Target, a dinitrogenase iron-molybdenum cofactor biosynthesis domain-containing protein from Clostridium: MSYKVAIGTSDGKFVNQHFGKAAQFAIYEVEDKKFNLLEVRENNPACGDNGHQENAMYDSINLLLDCKIVLISMIGVGPDQVLFDKGILSYETSDSIENALQYVSSNIEGKYF

Starting design, a 90-residue minibinder: NEENLSDEELRKKVRELLNALSEEYKNSAAFLIMMIRRAGQNKNKGIRERKFRRAREVYEKLLKKFPKRDRELLEKIYRLQRIAAERAAQ

Backbone model:
């Protein structure tokens, strides 16, 4: 059984992007505690320097509807709730992608629905 | 005493209380439960403390919106879930 994890990253090595500011999401497939990069999805961020755009938030979330988990350095309560309502779990971390995926694969498998 | 309950007993009680809520309020309470659980699971102390603080803010807003009966249930849910999450953080 496999699932997809979206990662807010600017460098392909660390989870380092705020959900509302991520210009891209790296998409990993996770299966049996192994993971591999599938693709990088370009994103028009919901949060610019000058404000919040509600339509852009939904556009960002719509990029991720096939994912079960989003790893980002920070997410606001609003987007977090929308993701939750769509069955997508967010986790905030500043760890390396490798360490974050190891943690998620060990903990999420124990907490699936 | 609630602090003497096992993790399994806490989880069962929280689920029972969630199921007892009026249908209109179940999703909001479920989101709050997950906010608290994820906070307790975060290994970074600074992130964990911020997430507990945000969960408390959501809880306080929900208390203002819930009718008296559902409010009493939510208060028990919050208390029990915090006990479980704080144990997980240890």
């Amino acid at each position: 059984m496999s699932y997809k994890v979206a990662i807010g990253t600017s460098d392909g090595k660390f989870v380092n992007q705020h959900f509302g500011k991520a210009a891209q999401f790296a998409i990993y497939e996770v299966e049996d505690k192994k993971f591999n990069l599938l693709e990088v999805r370009e994103n028009n961020p919901a949060c610019g320097d000058n404000g919040h755009q509600e339509n852009a938030m939904y556009d960002s979330i719509n990029l991720l509807l096939d994912c079960k988990i989003v790893l980002i350095s920070m997410i606001g309560v609003g987007p977090d709730q929308v993701l939750f309502d769509k069955g997508i779990l967010s986790y905030e971390t500043s760890d390396s992608i490798e360490n974050a995926l190891q943690y998620v694969s060990s903990n999420i498998e124990g907490k699936y629905f | 005493n609630e602090e003497n309950l096992s993790d399994e007993e806490l989880r069962k009680k929280v689920r029972e209380l969630l199921n007892a809520l009026s249908e209109e309020y179940k999703n909001s309470a479920a989101f709050l439960i997950m906010m608290i659980r994820r906070a307790g699971q975060n290994k970074n102390k600074g992130i964990r403390e911020r997430k507990f603080r945000r969960a408390r803010e959501v809880y306080e807003k929900l208390l203002k919106k819930f009718p008296k009966r559902d409010r009493e249930l939510l208060e028990k849910i919050y208390r029990l879930q915090r006990i479980a999450a704080e144990r997980a953080a240890q």

The site spans a helical face of the target (V77, D80, Q81, F84 and D85), the neighbouring strand from L89 to T93, and residues near the C-terminus. It offers exposed hydrophobic side chains alongside acidic ones. The binder meets it with helix 2, helix 3 and the loop between them. All structures and effects on binding described here come from computed models of the complex and assessment of their interfaces, with nothing measured. Each variant is compared with the current lead, initially the starting design.

## Variant 1: A30L

A30L is predicted to bind worse. Binder A30, in helix 2, rests against target F84, whereas the leucine variant has no reliable placement on the target. The space beside the aromatic ring probably suits a small side chain, and alanine is kept.

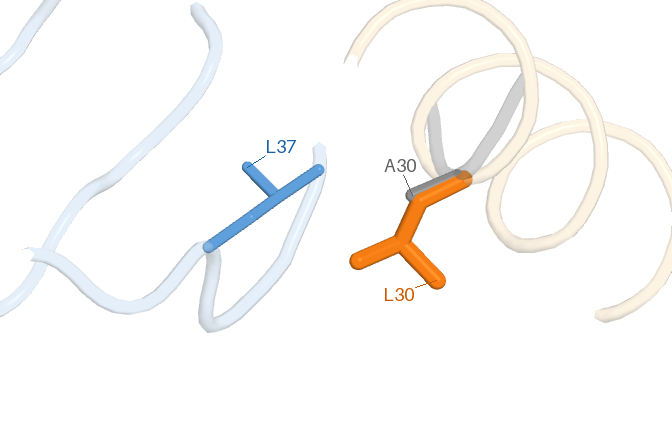
A30L near target L37, with the old binder overlaid on the new pose; the old side chain is gray, the new one orange and target residues blue. The close-ups each come from a single predicted structure, whose polar contacts are dashed; only those that persist from model to model count as bonds in the text.

## Variant 2: F31H

With F31H, the modelled interface deteriorates sharply. Binder F31, in helix 2, lies against target V77, D80, Q81 and F84, and with histidine the binding mode becomes uncertain. A smaller, more polar ring likely covers this helical patch poorly, so F31 stays.

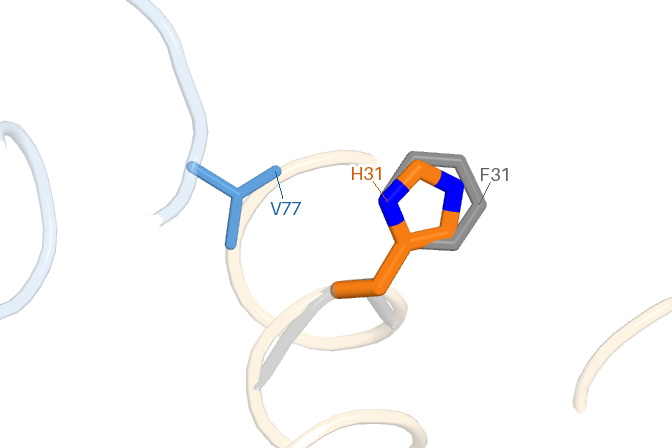
F31H and target V77, with the old binder overlaid on the new pose.

## Variant 3: K43M

K43M leaves predicted binding essentially unchanged. In the binder loop, K43 only grazes target D95, while methionine settles against target Y103. The new nonpolar contact brings no evident net gain, and the change is not carried forward.

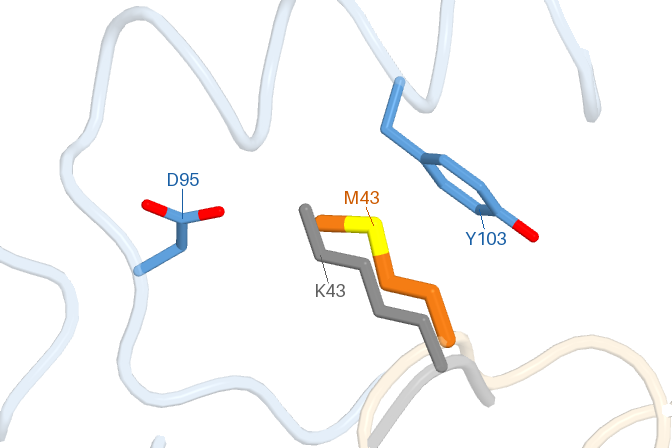
K43M with target D95 and Y103.

## Variant 4: R38P

R38P is predicted to be very harmful and is dropped. From helix 2, binder R38 forms a salt bridge with target D80, hydrogen bonds to the backbone and side chain of S90, and contacts Y91. The proline variant yields no dependable complex. Proline cannot supply these polar interactions and may also distort the helix.

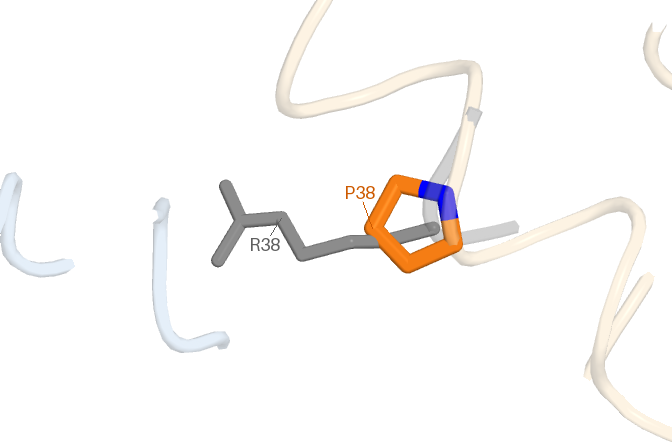
R38P, with the old binder overlaid on the new pose.

## Variant 5: R50L

Predicted binding is greatly reduced by R50L. Binder R50, in helix 3, forms a salt bridge with target E92, and the leucine variant cannot be placed with confidence. Losing the positive partner for this carboxylate is a plausible cause. Arginine is retained.

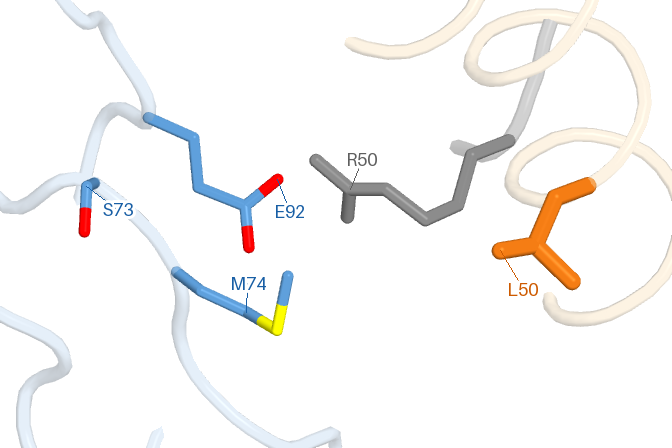
R50L with target S73, M74 and E92.

## Variant 6: K51R

K51R is predicted to bind far worse and is set aside. Binder K51, also in helix 3, pairs with the same target E92, but arginine leaves the docking uncertain. Because the charge is preserved, the reach or shape of the side chain may matter as well: arginine ends in a broad, flat group, lysine in a compact amine.

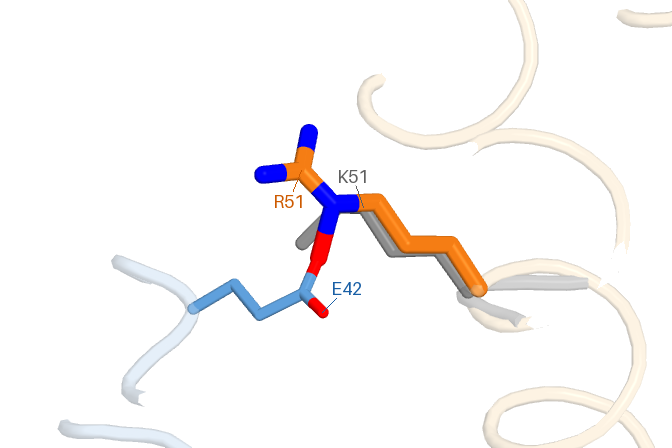
K51R and target E42, with the old binder overlaid on the new pose.

## Variant 7: F31N

F31N is predicted to diminish binding severely. It removes the binder ring that spans the target helix from V77 to F84, and no reliable arrangement emerges. Together with F31H, this suggests that the patch needs a large nonpolar partner. F31 again stays.

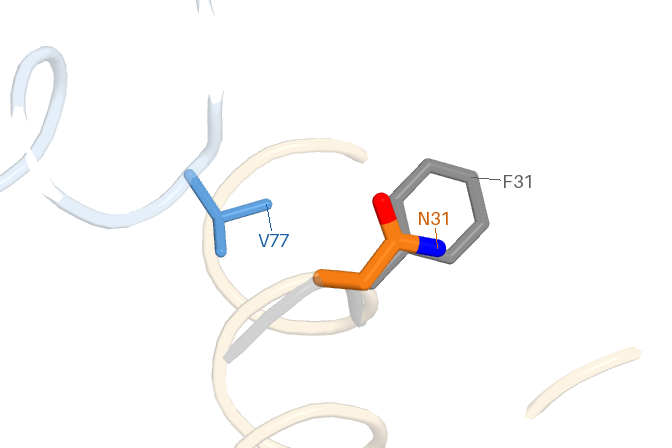
F31N and target V77, with the old binder overlaid on the new pose.

## Variant 8: R37G

The modelled interface improves with R37G, which becomes the current lead. Binder R37, in helix 2, lies against target K111. Glycine makes no persistent target contact, but elsewhere binder K51 gains packing against target E92. Removing a bulky positive side chain from beside a lysine may relieve repulsion or crowding, enough to offset glycine's usual cost in a helix.

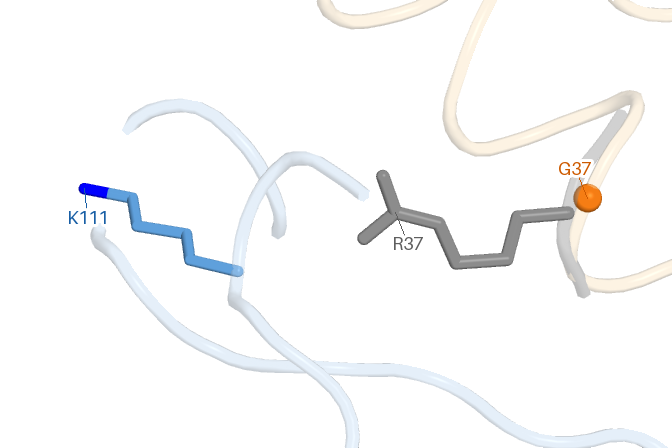
R37G with target K111.

## Variant 9: N44Y

N44Y is predicted to bind much worse than the current lead and is discarded. Neither asparagine nor tyrosine at this binder loop position touches the target consistently, yet the variant docks differently. Direct contacts do not explain the result, though an altered loop conformation is possible.

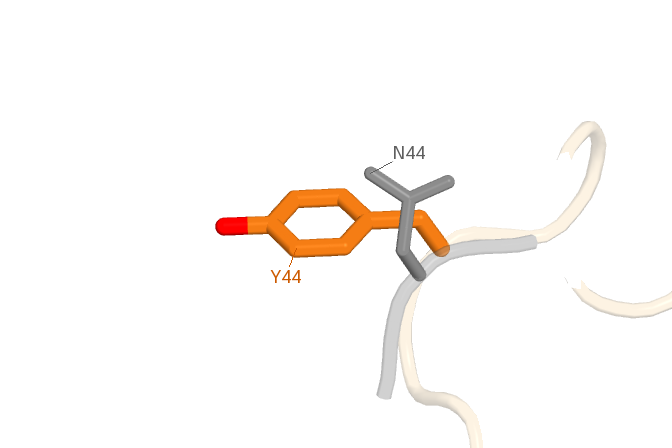
N44Y, with the old binder overlaid on the new pose.

## Variant 10: R56K

R56K is predicted to be harmless, with no clear benefit. Neither residue at this position in binder helix 3 makes a lasting contact with the target, and the charge is conserved, which is consistent with the lack of effect. The current lead keeps R56.

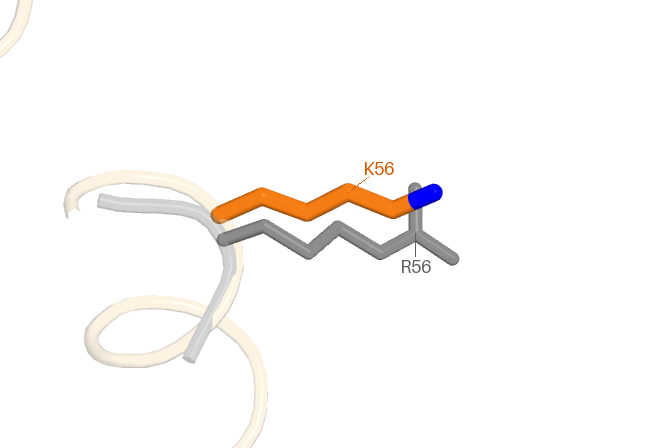
Close-up of R56K on the binder.

## Variant 11: R38Q

Predicted binding is sharply reduced with R38Q. In the current lead, binder R38 pairs with target D80, hydrogen bonds to S90 and leans on L89, while glutamine gives no trustworthy placement. Glutamine suits a helix, so the loss of arginine's charge and reach is the likelier explanation shared with R38P. R38 is kept.

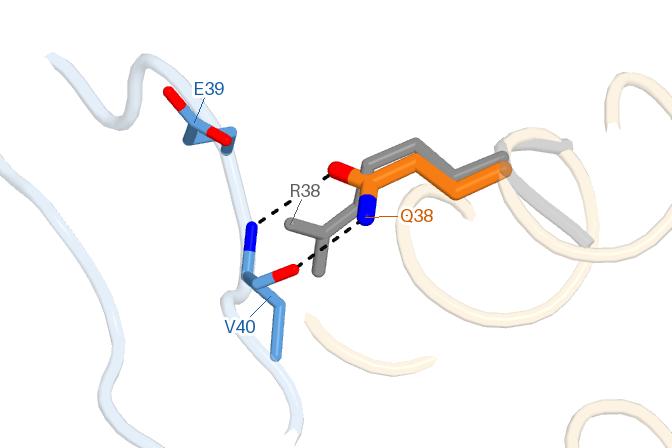
R38Q and target E39 and V40, with the old binder overlaid on the new pose.

## Variant 12: R50H

R50H is predicted to be strongly harmful and is not adopted. The salt bridge from binder R50 to target E92 gives way to a poorly defined complex. Histidine is shorter and mostly uncharged at neutral pH, so, like leucine, it probably cannot replace that ion pair.

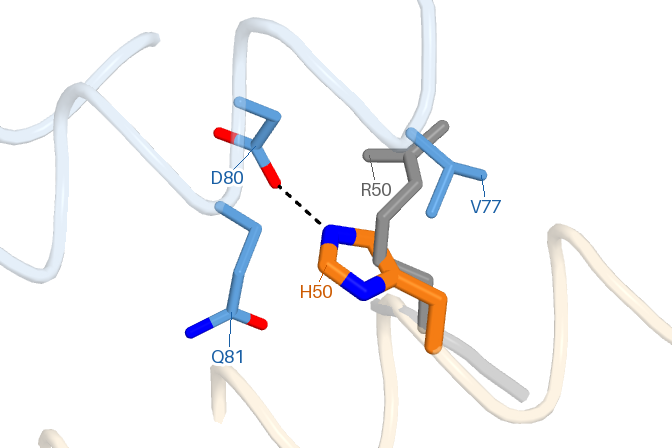
R50H and target V77, D80 and Q81, with the old binder overlaid on the new pose.

## Variant 13: K51Y

The modelled interface deteriorates greatly with K51Y. In the current lead, binder K51 forms salt bridges with target D80 and E92 and lies along E92. The tyrosine variant has no convincing binding mode. A neutral ring seems ill suited to a place between carboxylates and, like arginine, may be too bulky. Lysine remains.

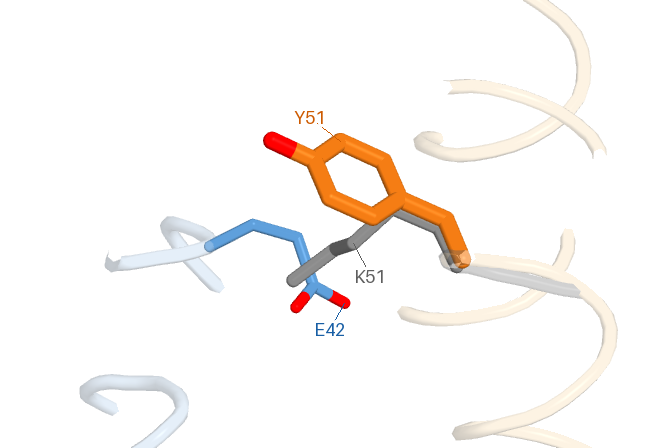
K51Y and target E42, with the old binder overlaid on the new pose.

## Variant 14: Q41I

Q41I is predicted to boost binding. At the end of binder helix 2, Q41 hydrogen bonds through its backbone to target Y103. Isoleucine preserves that bond and adds packing against target I108 and Y112, apparently using a hydrophobic patch that glutamine leaves uncovered. The current lead is now R37G+Q41I.

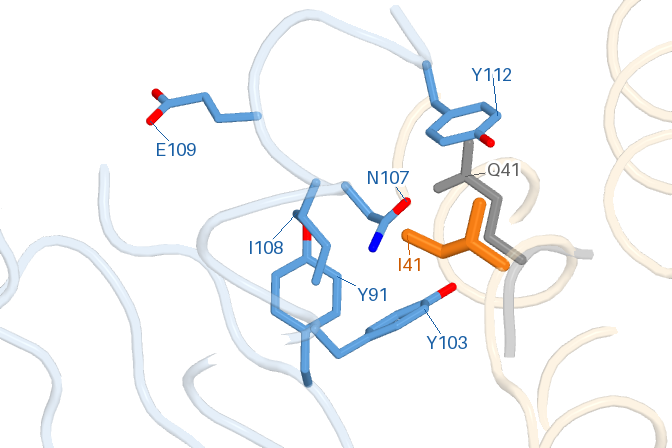
Q41I with target Y91, Y103, N107, I108, E109 and Y112.

## Variant 15: N42E

N42E is predicted to diminish binding greatly and is rejected. Binder loop residue N42 hydrogen bonds to the backbone of target E92, whereas glutamate only brushes Y91 and E92. Glutamate lacks the amide donor and brings negative charge to an acidic spot, either of which could explain the loss.

Helix 3 contacts also shift. Binder I47 loses its packing and K51 its salt bridge with target E92. Binder R54 gains bonds to target E92 and the I75 backbone, and binder V58 meets target V77, but these do not compensate.

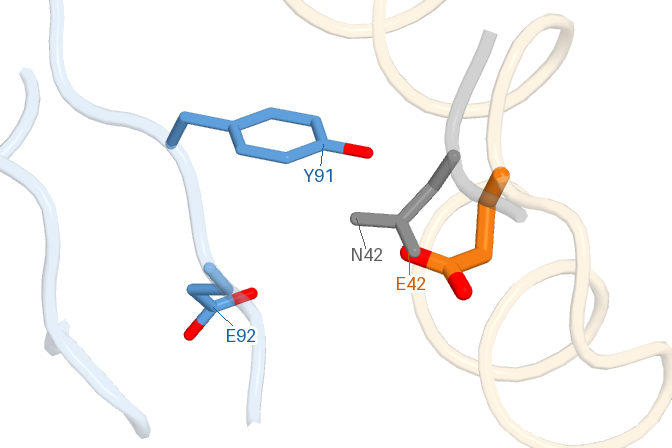
N42E with target Y91 and E92.

## Variant 16: R54E

Predicted binding is improved by R54E, making R37G+Q41I+R54E the current lead. In helix 3, binder R54 hardly reaches target V77, while glutamate sits against it. The backbone of binder G37 also gains a hydrogen bond to target Y112. No new salt bridge to the target appears, so the benefit may come from closer seating, or from less repulsion near binder R50 and K51.

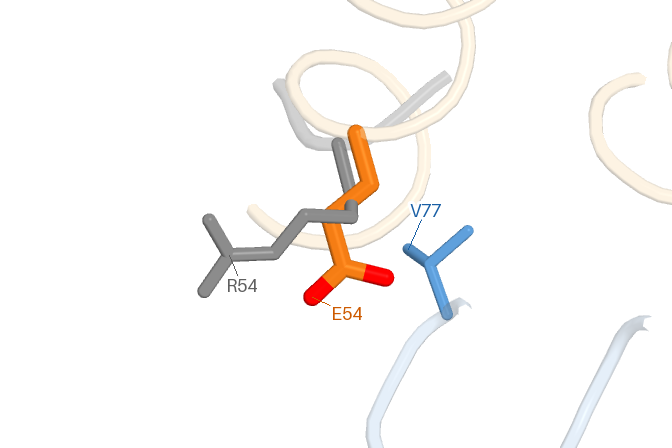
R54E with target V77.

## Variant 17: N27W

With N27W, the design is predicted to bind far worse. Binder N27, in helix 2, hydrogen bonds to target D85. Tryptophan also bonds to D85 and adds packing against it and F84, but binder A30 loses its contact with target F84. The large ring may prop this part of the helix away from the target. N27 is retained.

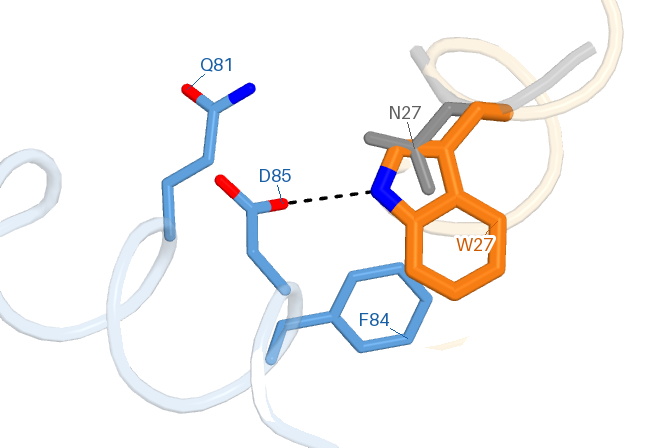
N27W with target Q81, F84 and D85.

## Variant 18: R50I

R50I is predicted to be highly harmful and is dropped. The salt bridge to target E92 disappears, and isoleucine finds no stable partner. Binder M35 gains contact with target V77, and binder I41 with target Y91 and Y103. However, I41 leaves target I108, and the backbone hydrogen bonds from binder G37 and I41 to the target are lost. The R50 ion pair thus appears to help position the wider interface.

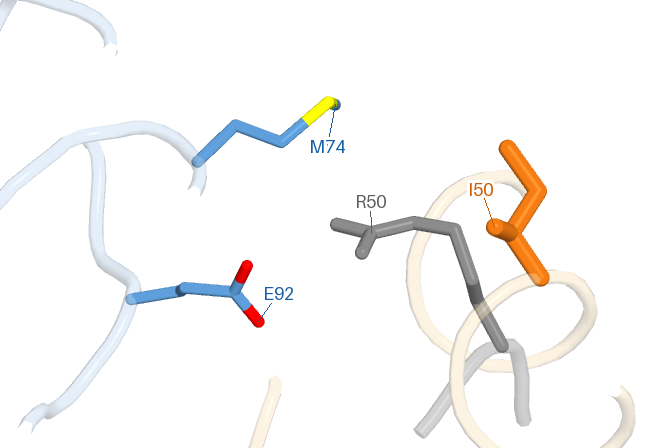
R50I with target M74 and E92.

## Variant 19: R50E

The modelled interface deteriorates severely with R50E, and the current lead stands. Glutamate loses the salt bridge to target E92 and holds no target contact. Binder M34 gains packing against target Y112, but binder G37 loses its bond to that residue and binder K43 leaves target Y103. Charge repulsion may contribute, although the neutral replacements suggest that losing arginine is damaging enough.

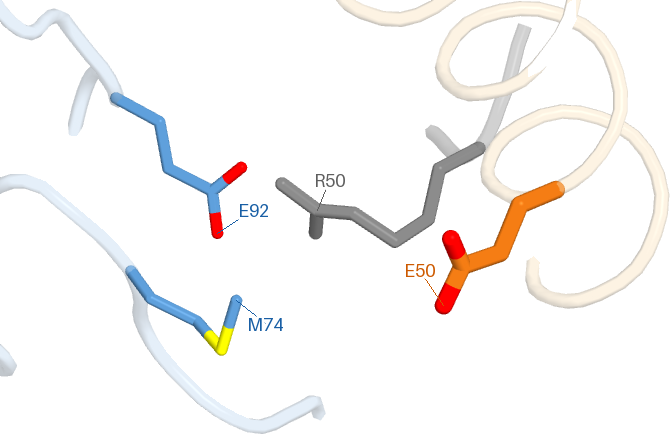
R50E with target M74 and E92.

## The final design and what the target favors

The best design overall is R37G+Q41I+R54E. It is predicted to bind far better than the starting design, and its interface is modelled with confidence.

Final sequence: NEENLSDEELRKKVRELLNALSEEYKNSAAFLIMMIGRAGINKNKGIRERKFREAREVYEKLLKKFPKRDRELLEKIYRLQRIAAERAAQ

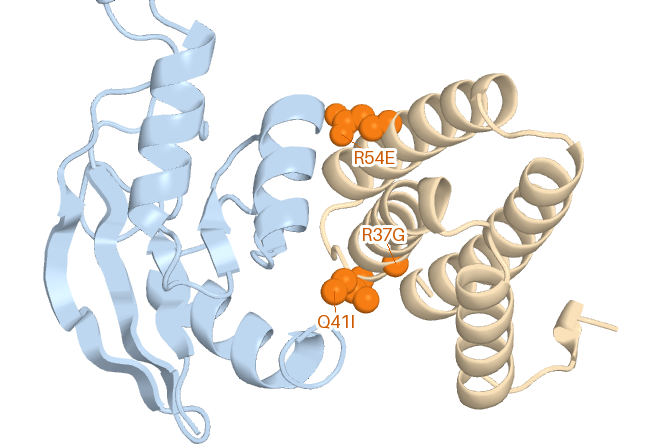
The final complex, with the target pale blue, the binder pale orange and the side chains changed by R37G+Q41I+R54E as orange spheres.

The predictions favor a binder that meets the target's acidic residues and exposed strand with precisely placed polar groups. Binder R38 engages target D80 and S90, binder R50 and K51 pair with target E92, and binder N42 hydrogen bonds to the E92 backbone. On the target helix, the models prefer a large nonpolar ring at binder position 31, with small A30 and compact, polar N27 beside it, while binder M34 covers target F84 and L89.

Around this core, the predictions favor glycine over arginine at binder position 37, hydrophobic isoleucine at 41 against target I108 and Y112, and glutamate over arginine at binder position 54, beside target V77. Binder positions 43 and 56 tolerate the changes tried. The changes to avoid in the binder are added bulk at 27 or 30, polar replacements at 31, loss of positive charge at 38, 50 or 51, glutamate at 42 and tyrosine at 44. At position 51, even arginine is predicted to be a poor substitute for lysine.